# A nanobody against the KH-like domain of GTPase Der

The target was the KH-like domain of GTPase Der from Thermodesulfovibrio yellowstonii: KRVSTSELNRLFSEKLKDVIMSSHGKELKFYYITQVNVAPPTFVVFVNDQSAVKQHHIKFIEKLLRETFHFKFSPINIKIKQRK

The starting nanobody was: QVQLQESGGGLVQAGGSLRLSCAASGTSATILLMGWYRQAPGKEREFVAAISLDGIPLYADSVKGRFTISRDNAKNTVYLQMNSLKPEDTAVYYCAVDTYDVRTNELRDYWGQGTQVTVSS

Predicted structure:
């Protein structure tokens, strides 16, 4: 199953903007997400600071994807890439 | 190896416009994100703008409303239209691209050599 980049980024804008995450005294920002593979579903998430991303951030993103796009029975791979 | 060819820099008077271009070649990997960063002398490199494969742009607050990023996927080329330029926009502008290779499952970023933009008062 493939989800469009526009749908993914609409979800991120709505849900991650509402859940502002702080790490190391500054705001962790999620710039962009896209799906790069379907088997297994694999997503690349671009962030301002990769070192600020913790496991609970990844689990939160995973939960959003599973519930919104119905990946409940598939492993999901999430890769983090920093863009400063 | 991805090769980035930047063009469009130069000298312009304040209030003027420039259009930067960057063409990517030499890869069969998916180019996920294309964008621009800039670095003024004595300052850290800063984000300017980026655009996704599907055409979703992201801008630094300092350039919103003045700069427009666009992308031609058939040519693997990103453009930055810079309007209402100010002396503080003077910097070396770097093209940056992010790729994903499904065969190796690798994410990579590539940077151009930079192009000088100088805005005179």

The site combined a helix bearing Thr5, Ser6 and Asn9, a strand surface bearing Tyr32, Val36, Val44 and Phe46, and a basic stretch from Lys79 to Lys84. The nanobody's CDR2 loop met the helix, CDR1 lay on the strands, and CDR3 extended to the basic stretch. Residues are numbered sequentially along each chain, without an antibody numbering scheme.

All structures and outcomes came from computational prediction, and none was measured in an experiment. Each trial made one mutation in the best design so far and was compared with it; only improvements were kept.

## CDR2 and the rim of the site

Trial 1 put tyrosine in place of Ile56 in CDR2, and predicted binding was stronger. Isoleucine had made no consistent contact, whereas tyrosine lay against target Thr5, Ser6, Asn9 and Tyr32, with a backbone hydrogen bond to Tyr32. Binder Ser52 and Leu58 also gained contacts, with target Thr5 and Tyr32 respectively. The larger side chain probably helped seat the loop against the helix, and it was kept.

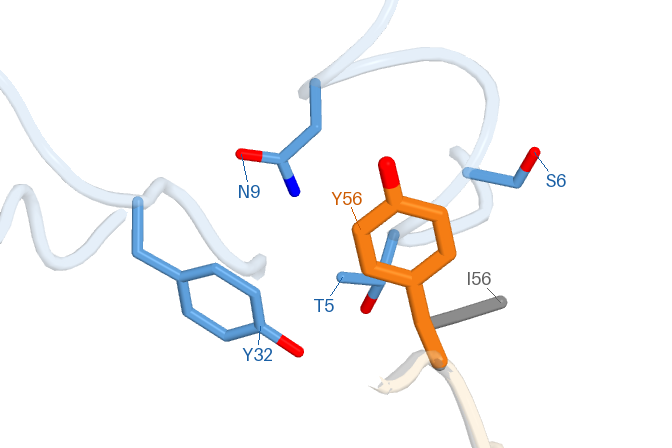
Tyrosine (orange) in place of Ile56 (gray, overlaid on the new pose), with target Thr5, Ser6, Asn9 and Tyr32 in blue. Only one of the repeated predictions is pictured each time, with dashes for its possible hydrogen bonds; the text goes by what most predictions agree on, which may be fewer bonds.

With tyrosine in place of Ser52 in CDR2, the design in trial 2 was predicted to bind far worse. Serine had fitted against target Thr5 and Tyr32, making a backbone hydrogen bond to the latter. The mutant could not be placed reliably, suggesting too little room for a ring.

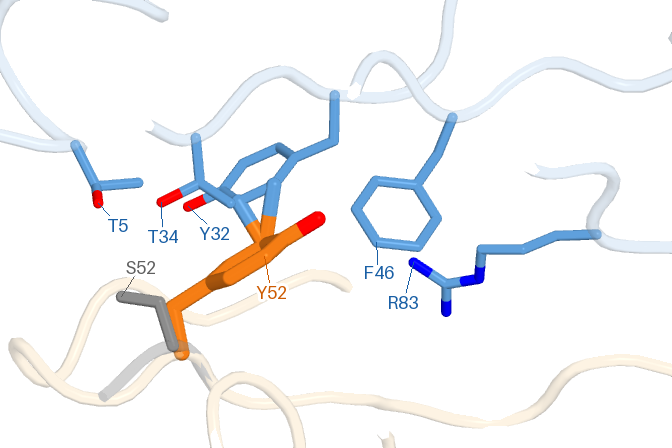
Tyrosine in place of Ser52, with target Thr5, Tyr32, Thr34 and Phe46.

In trial 3, isoleucine in place of Val102 in CDR3 left predicted binding about the same. Valine had only grazed target Asn37; isoleucine made fuller contact, while binder Ser52 lost touch with target Thr5. Extra hydrocarbon against a polar amide apparently offered little.

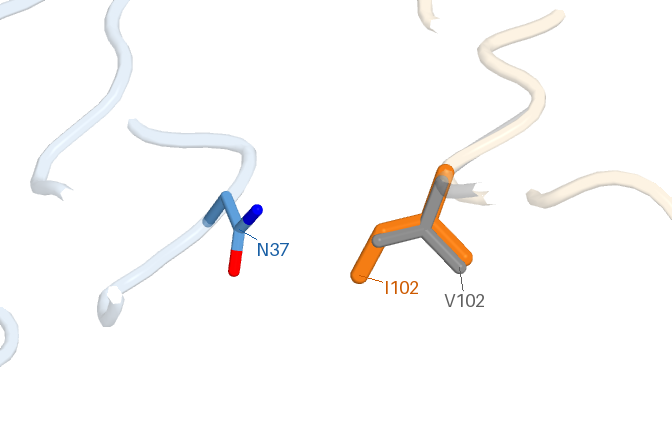
Isoleucine in place of Val102, with target Asn37.

Trial 4 tried tyrosine in place of Leu58 in CDR2, and the predicted effect was negative. Both side chains rested on target Tyr32, so the ring found no new partner, and framework Tyr37 lost its packing against target Arg83. The local contacts did not explain the decline.

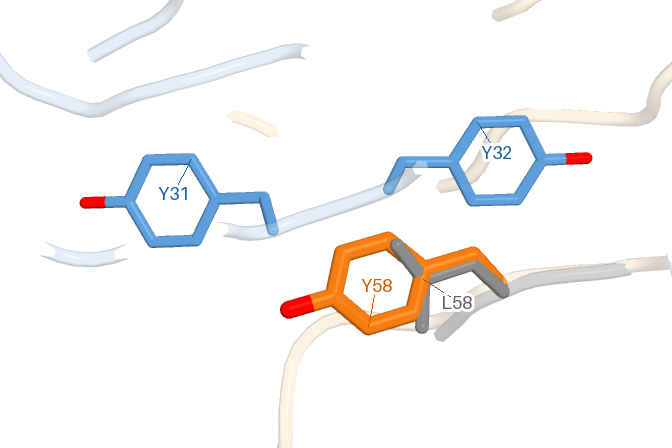
Tyrosine in place of Leu58, with target Tyr31 and Tyr32.

## The basic stretch and the helix

Arginine in place of Asp109 in CDR3, in trial 5, had a roughly neutral predicted effect. The salt bridge to target Lys81 disappeared, but arginine still lay against that lysine and hydrogen-bonded to the backbone of target Lys84. Binder Asp98 lost its contacts with target Phe46 and Arg83, while framework Tyr37 and Phe47 made new ones with Arg83. These exchanges may have offset the charge reversal.

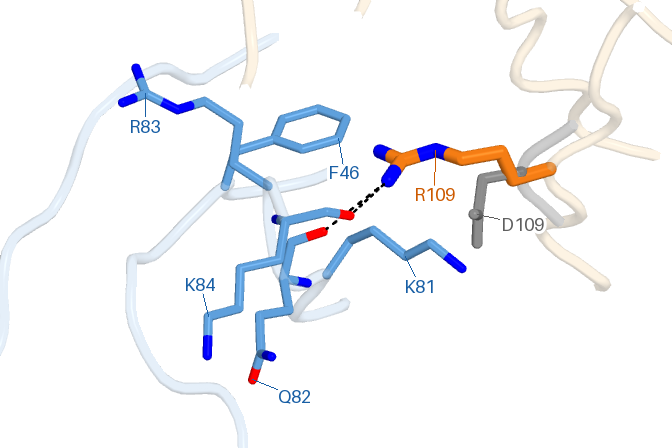
Arginine in place of Asp109, with target Phe46, Lys81, Arg83 and Lys84.

Trial 6 placed serine in place of Tyr56 in CDR2, a mutation expected to hurt. Tyrosine had spanned the target's helix and Tyr32, whereas the serine variant had no dependable binding orientation. Serine was probably too short to support the loop in the same way.

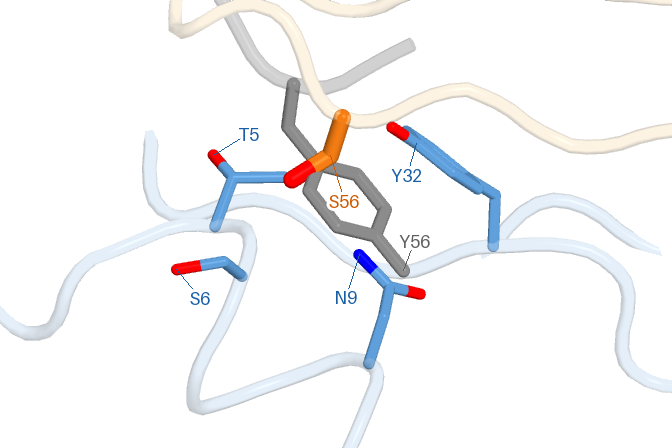
Serine in place of Tyr56, with target Thr5, Ser6, Asn9 and Tyr32.

With arginine in place of Asp98 in CDR3, predicted binding in trial 7 was far weaker. Aspartate had touched target Phe46 and formed a salt bridge with Arg83; the mutant gave no trustworthy arrangement. Trial 5 had lost those same contacts without net cost, so the likelier problem was a bulky positive group near target Lys81 and Arg83.

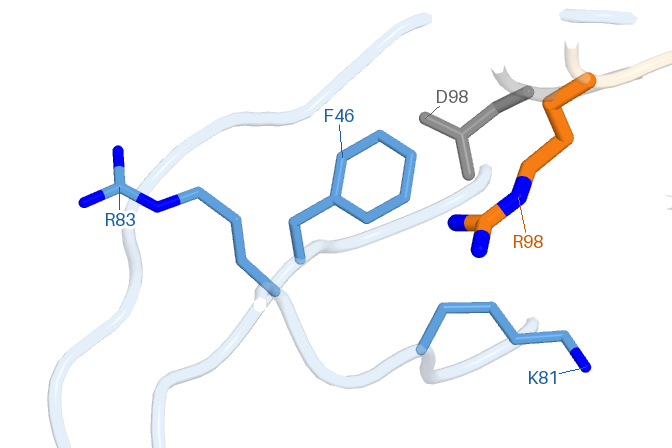
Arginine in place of Asp98, with target Phe46, Lys81 and Arg83.

## The strand surface and its flanks

Trial 8 put tyrosine in place of Leu32 in CDR1, and the design was predicted to bind far better. The ring retained leucine's contacts with target Thr34, Val36 and Val44 and also reached Phe46. Among other adjustments, binder Asp98 left target Phe46 and moved its salt bridge from Arg83 to Lys81, while framework Tyr37 and Phe47 met target Lys84 and Arg83. Fuller coverage of the largely hydrophobic patch plausibly drove the gain. The mutation was carried forward alongside Tyr56.

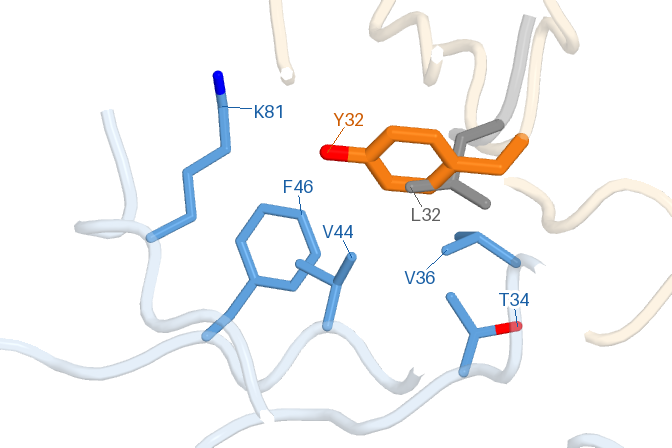
Tyrosine in place of Leu32, with target Thr34, Val36, Val44 and Phe46.

In trial 9, aspartate in place of Tyr56 in CDR2 made little difference to predicted binding. It gave up packing against target Asn9 and Tyr32 but retained Thr5, Ser6 and the backbone hydrogen bond. Elsewhere, some framework packing was lost, while binder Glu44 and Asp98 gained salt bridges to target Lys84 and Arg83. In this design, a ring at position 56 seemed dispensable.

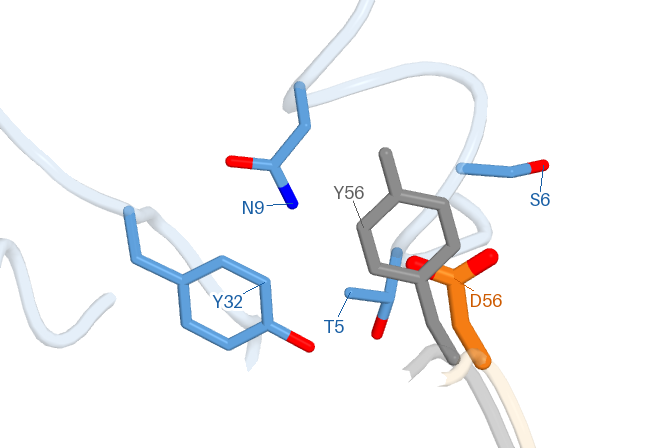
Aspartate in place of Tyr56, with target Thr5, Ser6, Asn9 and Tyr32.

Glycine in place of Asn105 in CDR3, the mutation of trial 10, was expected neither to help nor to hurt. Both residues made a backbone hydrogen bond to target Lys79, which presumably left the side chain with little to contribute.

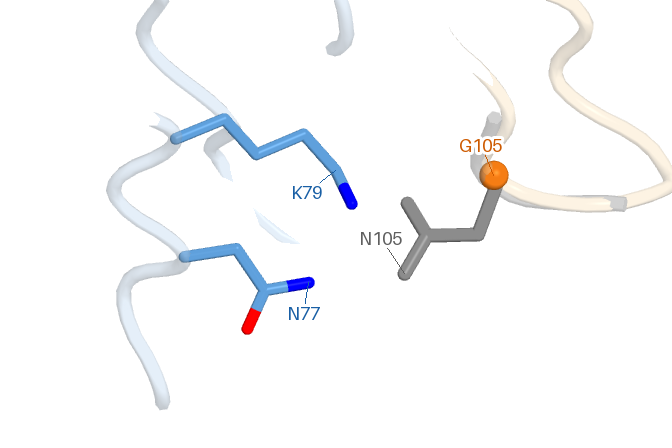
Glycine in place of Asn105, with target Asn77 and Lys79.

Trial 11 introduced histidine in place of Asp54 in CDR2, with a strongly negative predicted effect. Aspartate had hydrogen-bonded to both the backbone and side chain of target Thr5. Histidine bonded to target Arg2 instead, and framework contacts with target Arg83 and Lys84 were lost. A small carboxylate suits the exposed backbone amides at the start of a helix, a role histidine probably could not fill.

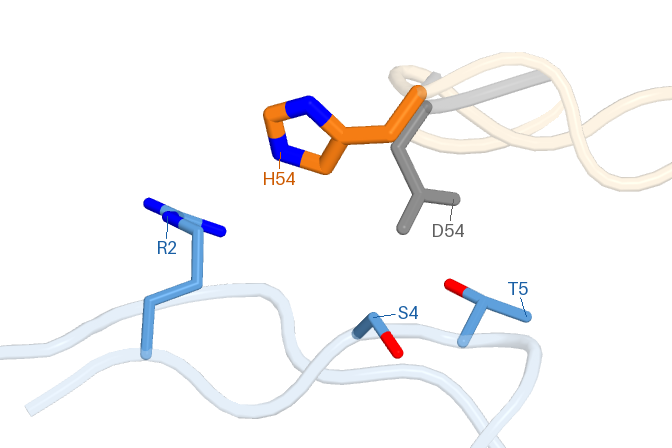
Histidine in place of Asp54, with target Arg2, Ser4 and Thr5.

With glutamate in place of Leu107 in CDR3, trial 12 left predicted binding essentially level. Packing against target Val44 and Lys79 gave way to contact and a salt bridge with Lys81. Binder Asp98 regained its bridge to target Arg83, and framework contacts were reshuffled. Charge pairing appeared to compensate for lost hydrophobic contact.

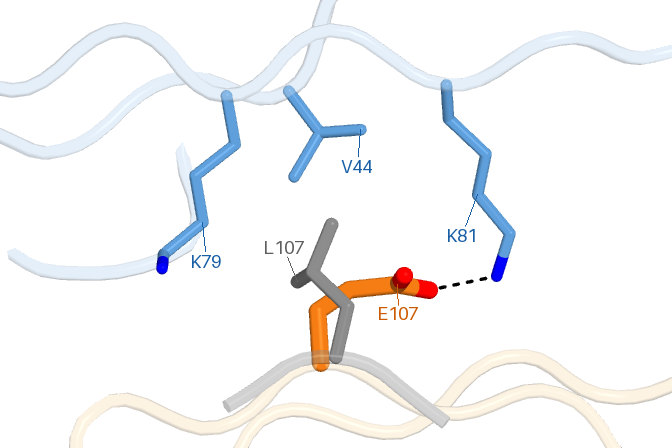
Glutamate in place of Leu107, with target Val44, Lys79 and Lys81.

In trial 13, glycine in place of Leu58 in CDR2 gave a design predicted to bind about as well. Leucine's contact with target Tyr32 vanished without replacement, suggesting that it had been worth little.

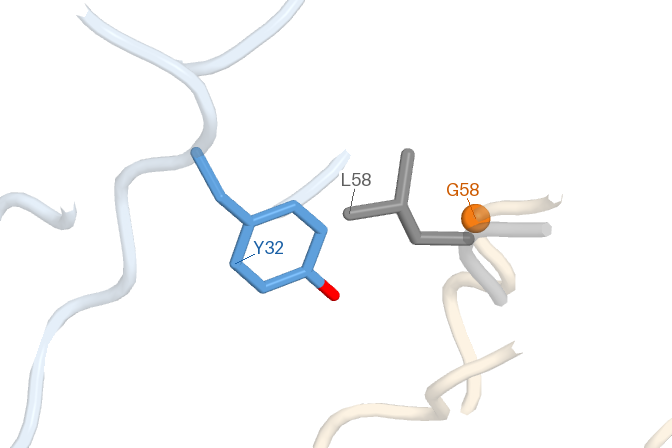
Glycine in place of Leu58, with target Tyr32.

Trial 14 put arginine in place of Tyr100 in CDR3, and predicted binding was weaker. Tyrosine had covered target Val36, Asn37, Thr42 and Lys79, whereas arginine merely brushed Asn37. The nanobody shifted, drawing its own Tyr32 away from target Thr34, Val44 and Phe46. The ring at position 100 therefore seemed to help hold CDR1 over the hydrophobic patch.

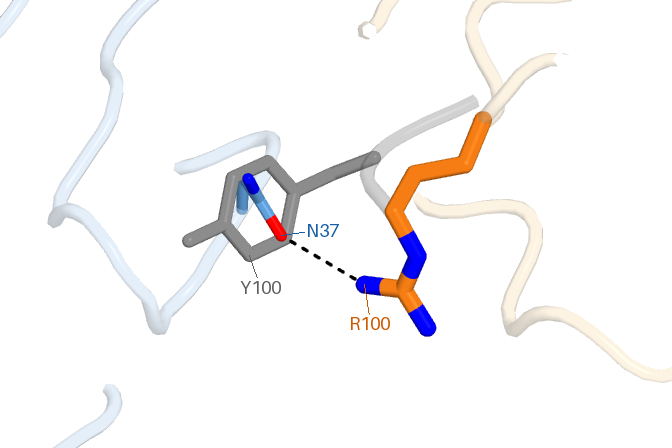
Arginine in place of Tyr100, with target Asn37 and the earlier binder overlaid on the new pose.

## Between the helix and the strands

Phenylalanine in place of Leu58 in CDR2, in trial 15, had a positive predicted effect. Leucine had touched only target Tyr32, while phenylalanine also reached Thr5 and Asn9. Binder Tyr56 gave up target Asn9 and its backbone hydrogen bond, and binder Leu33 parted from target Tyr32. Bridging helix and strand with one ring apparently outweighed these losses, and Phe58 was kept.

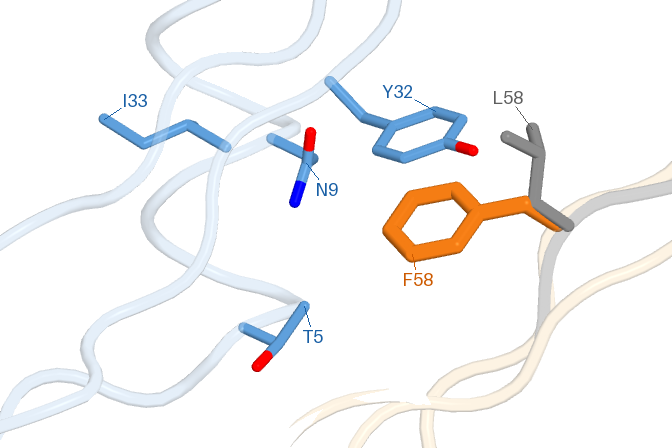
Phenylalanine in place of Leu58, with target Thr5, Asn9, Tyr32 and Ile33.

Trial 16 tried phenylalanine in place of Tyr56 in CDR2, and predicted binding hardly changed. Either ring lay against target Thr5 and Ser6, so the hydroxyl seemed unimportant.

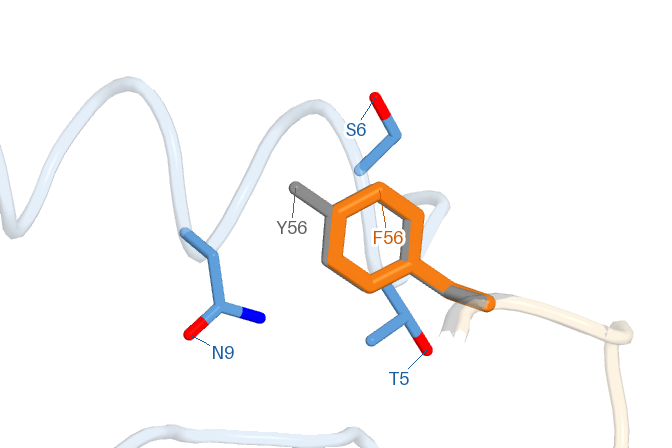
Phenylalanine in place of Tyr56, with target Thr5, Ser6 and Asn9.

In trial 17, serine in place of Tyr56, now alongside binder Tyr32 and Phe58, was again expected to hurt. Serine touched target Thr5 but lost Ser6, although binder Leu33 regained target Tyr32. Tyrosine, phenylalanine and aspartate had all reached both helix residues, suggesting that this reach mattered more than aromatic character.

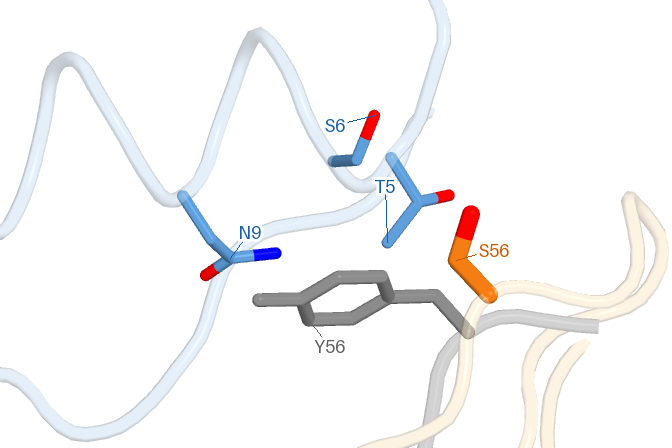
Serine in place of Tyr56, with target Thr5, Ser6 and Asn9.

With tyrosine in place of Phe58 in CDR2, the design in trial 18 was predicted to bind worse. The ring stayed against target Asn9 and Tyr32 and gained hydrogen bonds to Asn9 and the Ile33 backbone, but it lost Thr5. Tyrosine had also fared poorly here in trial 4. Accommodating its hydroxyl may have cost more, in fit or lost hydration, than any new bonds returned.

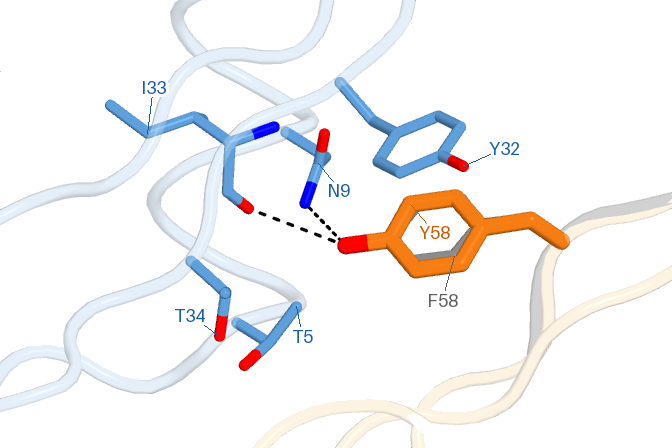
Tyrosine in place of Phe58, with target Thr5, Asn9, Tyr32 and Ile33.

## The interface as a whole

The best design overall carried tyrosine in place of Leu32, tyrosine in place of Ile56 and phenylalanine in place of Leu58. Its interface was modelled with confidence, and its predicted binding was far stronger than that of the starting nanobody.

Its sequence was: QVQLQESGGGLVQAGGSLRLSCAASGTSATIYLMGWYRQAPGKEREFVAAISLDGYPFYADSVKGRFTISRDNAKNTVYLQMNSLKPEDTAVYYCAVDTYDVRTNELRDYWGQGTQVTVSS

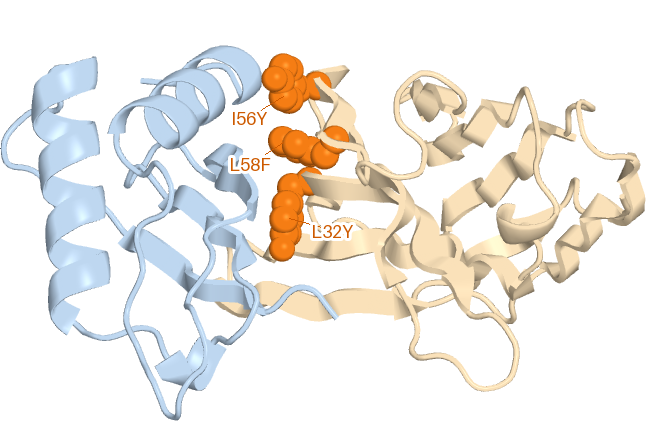
The whole final complex, with the target pale blue, the binder pale orange and the side chains that differ from the start as orange spheres.

Over the target's strands, the predictions favored aromatic side chains: binder Tyr32 covering target Val36, Val44 and Phe46, with binder Tyr100 alongside. At the helix, they favored a small residue at binder position 52, aspartate at 54 to hydrogen-bond with target Thr5, a side chain at 56 that reached target Thr5 and Ser6, and phenylalanine at 58. Facing the basic stretch, they preferred aspartate to arginine at binder position 98.

Binder positions 102, 105, 107 and 109 tolerated the substitutions tried. The predictions argued against tyrosine at 52 or 58, histidine at 54, serine at 56, and arginine at 98 or 100.